# Reshaping a minibinder's interface with a bacterial MmcQ-like protein

Target, a bacterial MmcQ-like protein: MLQQEIEDYLDLFPEAESGYPFGPEARVYKVLGKMFALLAIHRGELSMTVKGTPADNELLVSQFKGIIPGYHMNKQHWVTVSLESDVNDGMIRDLAAQSYKLVVSTLPKAQQKRLQLLGA

Starting minibinder: SIDDYSASDLMKMDEAEVGAFVNMKLDAAESRRERRRIIRVFRKFARELAAQGTPKGAALVKVILRVVKKYQ

All structures and binding effects described here were computed rather than measured, so experiments might tell a different story.

## Helix 2 and the loop before it

The first round combined A20L/N23H/K25H on the binder's helix 2. A20 had rested on target F22, N23 had lain against target Y71 and H72, and K25 had formed a salt bridge with target E25. The combination was predicted to be very harmful. The variant had no reliable placement on the target, and no single substitution could be blamed.

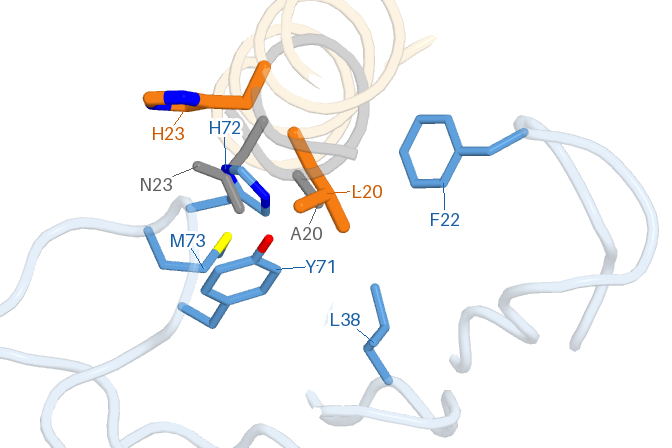
A20L and N23H are shown near target F22, Y71 and H72, with old side chains in gray, new ones in orange and target residues in blue. These views use one predicted model apiece and draw its polar contacts as dashes; the text goes by what most predictions agree on, which may be fewer bonds.

Again from the starting design, M13D replaced a loop methionine that leaned on target F22. This was predicted to be harmful. D13 only grazed target K30, although binder E17 gained contact with target M35. A short, charged aspartate was probably a poor replacement for a nonpolar side chain beside an aromatic ring.

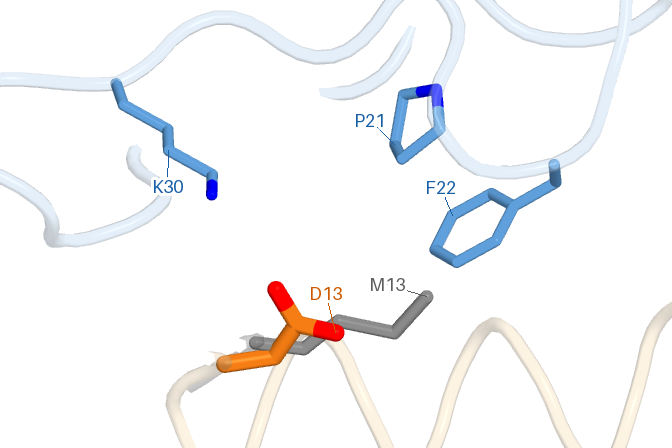
M13D is shown with target P21, F22 and K30.

N23T changed only the asparagine lying against target Y71 and H72. It was predicted to be helpful, and the variant became the running best. T23 kept the Y71 contact but not the one with H72, while binder E17 lost target P21 and binder M24 lost target E25. These losses did not explain the improvement.

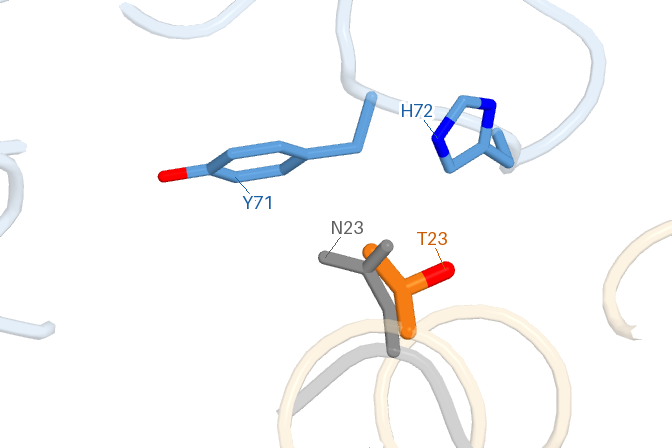
N23T is shown beside target Y71 and H72.

The next round applied A20W/T23N/K25L to that design, in which A20 touched target F22, T23 touched target Y71, and K25 now only brushed target F22. The prediction was that this would be very harmful. W20 spread across target F22, A26, L38, H72 and M73, and N23 hydrogen-bonded to the target's H72 backbone, but L25 had no lasting partner and binder Y5 and M24 both lost target F22. Broader contact at one position evidently did not guarantee a better design, especially with a helpful substitution undone.

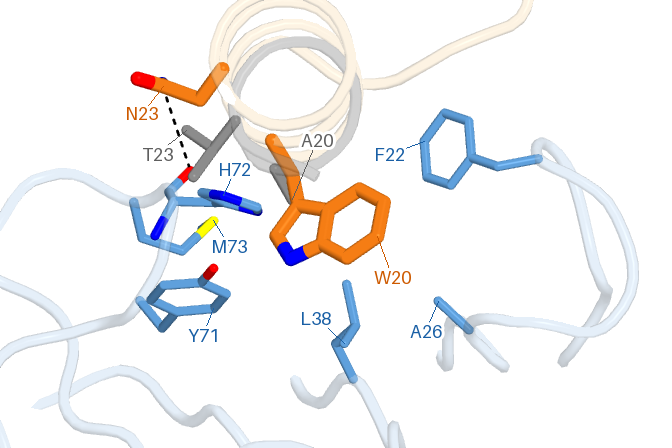
A20W and T23N are shown among target F22, A26, L38, Y71, H72 and M73.

## Loop position 14 and the helix face toward target F22

D14P/G19A altered a loop aspartate, which lay against target K34 and hydrogen-bonded to the backbone of target M35, and a helix 2 glycine that skimmed target M73. The pair was predicted to be severely harmful, and no dependable complex emerged. Proline restricts the backbone and lacks aspartate's polar groups, so it may have disrupted the loop's hydrogen bond, though G19A could also have contributed.

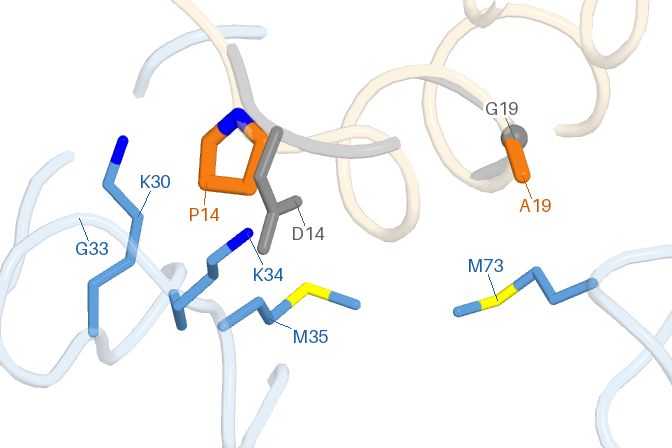
D14P and G19A are overlaid on the earlier design's pose, near target K34, M35 and M73.

K25L was then tried alone, at a lysine that made only glancing contact with target F22. It was predicted to be very harmful, leaving the binder's position uncertain. So faint a contact did not explain so large an effect, although the salt bridge to target E25 in the starting design suggested a role for the charge. The result also meant that K25L might have accounted for the harm in the earlier tryptophan combination.

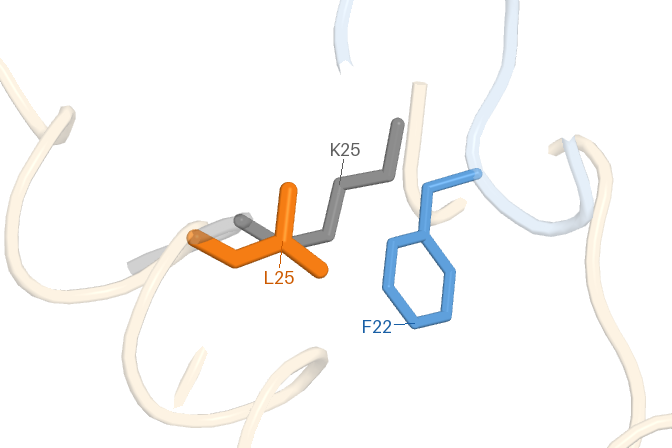
K25L is shown with target F22.

In D14G/A20I, the substitutions fell on the aspartate that engaged target K34 and M35 and the alanine over target F22. Together they were predicted to be strongly harmful, with no convincing bound arrangement. Glycine may have loosened the loop, or the branched isoleucine may have fitted poorly.

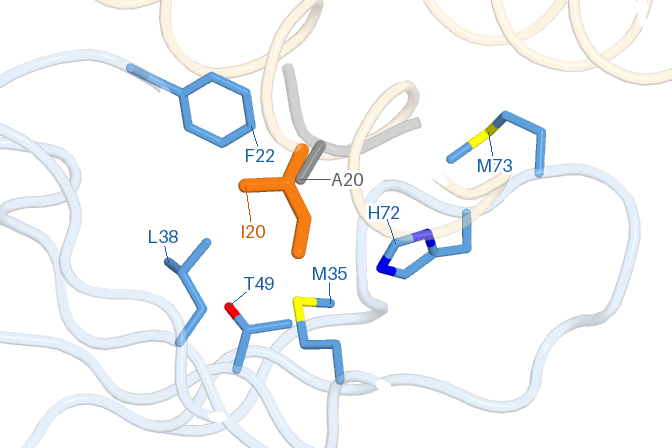
A20I is shown among target F22, M35, L38, H72 and M73.

E17Y/A20V/D27I ran along helix 2. E17 had touched target F22 and V28 and formed a salt bridge with target K30, A20 had met target F22, and D27 had just reached target Y71. This set was predicted to be very harmful, and its binding geometry was unresolved. Removing the partner of target K30 was one plausible cause among several.

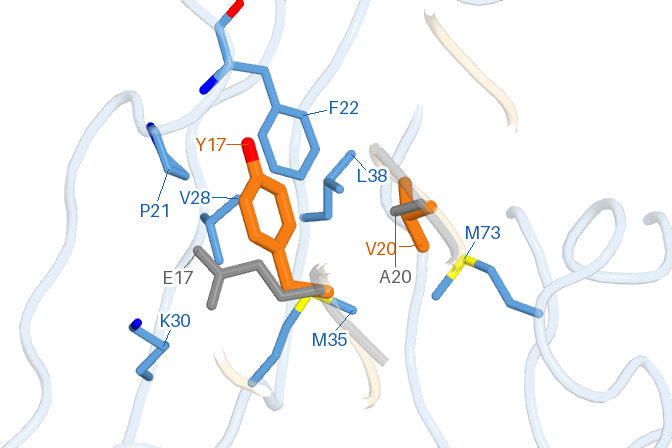
E17Y and A20V are overlaid on the earlier design's pose, near target F22, V28, K30 and L38.

A20Y, on its own, changed the small side chain resting on target F22. Predicted to be helpful, it joined N23T in the running best. Y20 kept F22 and extended to target L38, H72 and M73. Around it, binder E17 gained target M35, T23 shifted from target Y71 to H72, and Y5 and M24 lost their packing against target F22 and A26, respectively. The tyrosine probably filled a largely nonpolar patch that alanine was too short to cover.

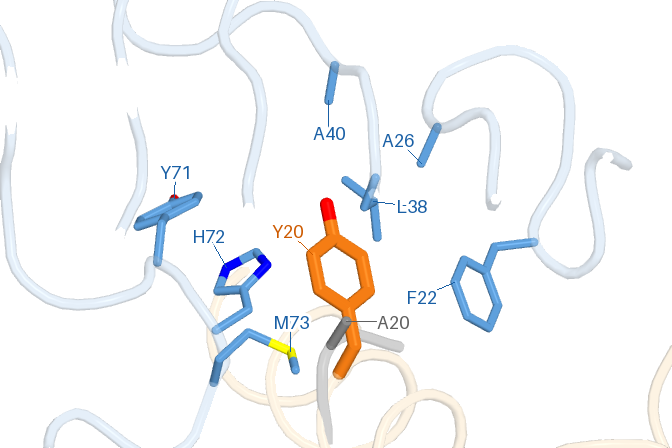
A20Y is shown among target F22, L38, H72 and M73.

## The stripe of binder positions 17, 20 and 24

E17F/Y20S/M24F changed successive turns of the helix. E17 had contacted target F22, V28, K30 and M35, Y20 had covered the patch around target L38, and M24 had touched target F22 and H72. The round was predicted to be highly harmful, and the variant could not be placed with confidence. Serine could hardly span the tyrosine's patch, and new rings on either side apparently did not compensate.

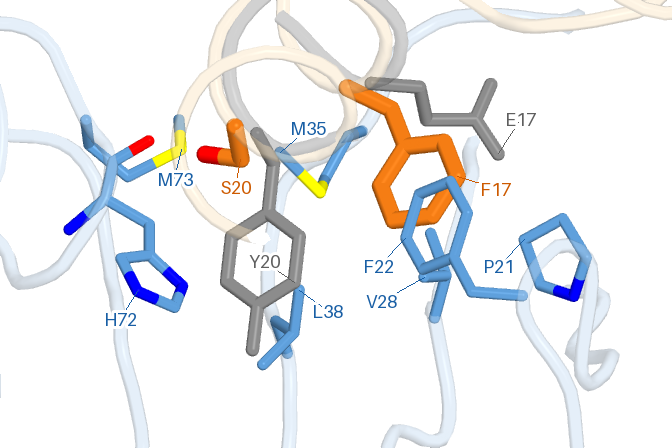
E17F and Y20S are overlaid on the earlier design's pose, near target F22, V28, L38 and H72.

D14E/E17L/Y20F lengthened the aspartate bonded to the target's M35 backbone, removed the charge paired with target K30, and took the hydroxyl off the ring beside target H72. These changes were predicted to be very harmful and gave no trustworthy complex. Because the ring remained, the damage may have come from the polar contacts at 14 and 17, but a role for the hydroxyl could not be excluded.

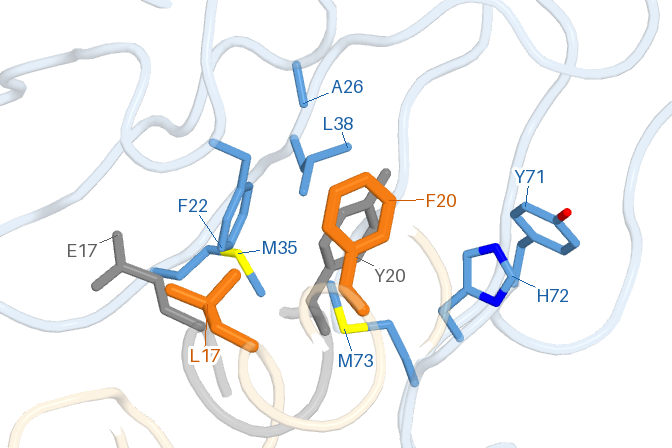
Y20F and E17L are shown with target F22, M35, L38, H72 and M73.

E17G/Y20T/M24R returned to the stripe of side chains lying on target F22, including the partner of target K30. A severely harmful effect was predicted, with no settled binding mode. Shrinking 17 and 20 probably stripped away packing, while arginine put a charge where methionine had met aromatic rings. The running best still carried only A20Y/N23T.

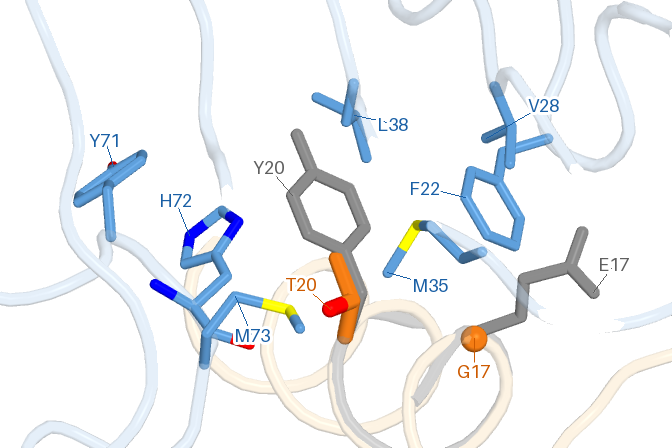
Y20T and E17G are overlaid on the earlier design's pose, near target F22, V28, L38 and M73.

## The flanks at target P21, H72 and W78

M13W/T23D addressed both the loop methionine on target F22 and the helix threonine on target H72. The pair was predicted to be helpful and was carried forward. W13 lay against target P21 as well as F22, and D23 added a hydrogen bond to target H72. Binder D27 moved its hydrogen bond from target H72 to Y71 and D14 gained a salt bridge with target K34, while A16 lost target W78 and E17 lost target M35. A broad indole suits proline and phenylalanine rings, and a carboxylate can accept a hydrogen bond from histidine, so either substitution could have supplied the benefit.

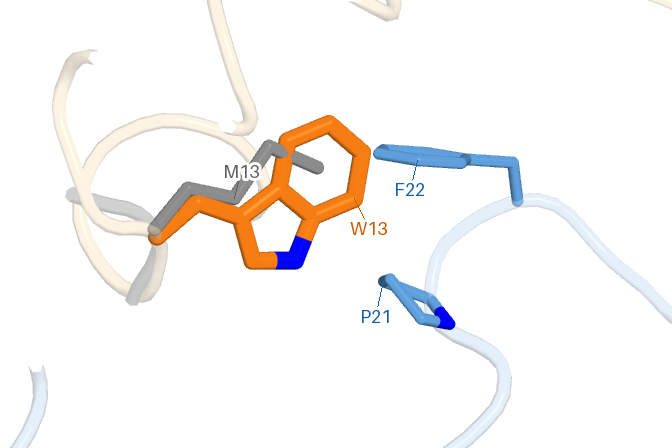
M13W is shown beside target P21 and F22.

A16F enlarged an alanine early in helix 2 that sat against target M35. It was predicted to be very harmful. F16 reached target M35, M73 and W78, but binder D14 lost its salt bridge with target K34. The ring may have been too bulky for this close approach, disturbing the neighboring loop even as it added contacts.

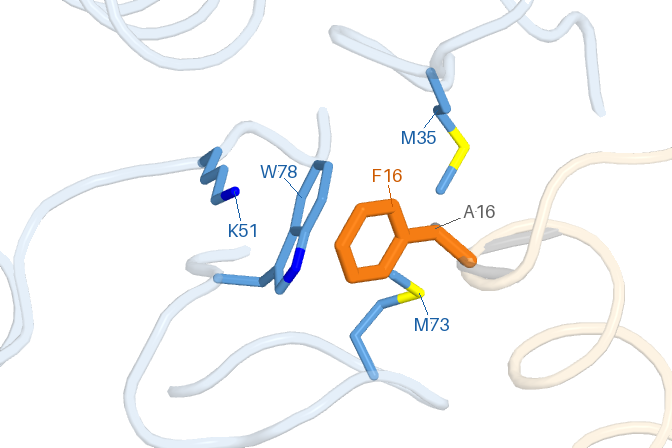
A16F is shown among target M35, K51, M73 and W78.

## Around target F22 and K30

Y5I replaced a loop tyrosine that hydrogen-bonded to the backbone of target F22. The substitution was predicted to be harmful and was set aside. I5 made no persistent contact with the target, probably because it had neither tyrosine's reach nor its hydroxyl.

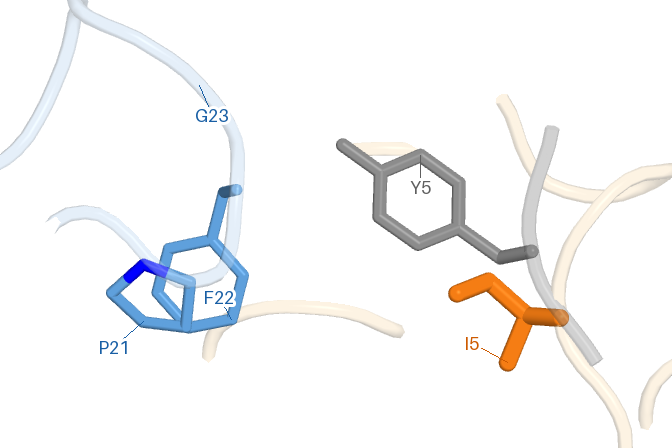
Y5I is shown near target P21, F22 and G23.

D9T/E17T/Q52T placed a threonine in each of helices 1, 2 and 3. D9 and Q52 had no stable contact with the target, whereas E17 touched target F22 and V28 and formed the salt bridge with target K30. This combination was predicted to be helpful and became the running best. T17 stayed against target F22 and hydrogen-bonded to K30, and binder D14 switched its salt bridge from target K34 to K30. Binder A16 regained target W78, and Y5 bonded to the backbone of target P21.

Glutamate at 17 was therefore replaceable, perhaps because target K30 still had close polar partners. T9 and T52 remained off the interface, which made E17T the likeliest contributor, although it was never tested alone.

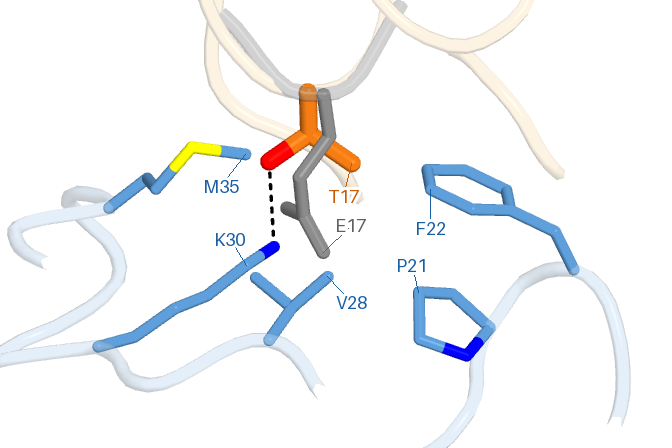
E17T is shown with target F22, V28, K30 and M35.

## What this target wants from a binder

The best design overall carried D9T/M13W/E17T/A20Y/N23D/Q52T. Together, these substitutions were predicted to be very helpful relative to the start, and the interface was modelled with confidence.

Final sequence: SIDDYSASTLMKWDEATVGYFVDMKLDAAESRRERRRIIRVFRKFARELAATGTPKGAALVKVILRVVKKYQ

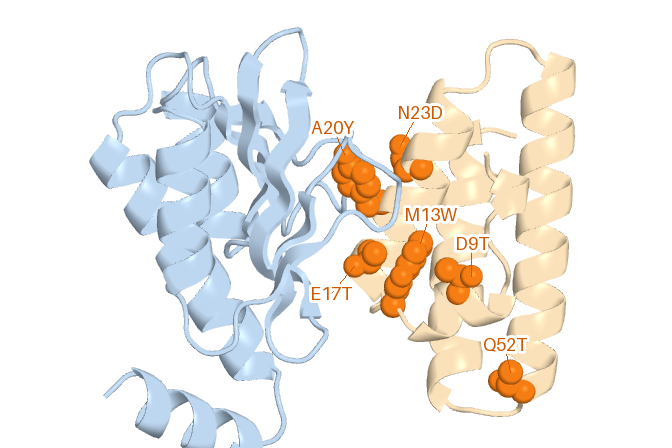
The whole final complex is shown with the target in pale blue, the binder in pale orange and the side chains that differ from the start as orange spheres.

The predictions favored surrounding target F22 with aromatic and nonpolar side chains, supplied by binder W13, Y20, F21 and M24. Tyrosine at 20 had the clearest support, since it helped on its own and linked target F22 to L38, H72 and M73. Other replacements there appeared only in harmful combinations, so their individual effects remained unknown.

Around that center, the predictions favored polar partners: binder Y5 for the backbone near target P21, D14 for target K30 and the M35 backbone, threonine or glutamate at 17 for target K30, and D23 and D27 for target H72 and Y71. Binder position 16 fared better as a small alanine.

The single changes to avoid in the binder were aspartate at 13, phenylalanine at 16, isoleucine at 5 and leucine at 25, despite that lysine's scant contact. Combinations that replaced D14, or changed 17 and 20 together, were also consistently predicted to be very harmful.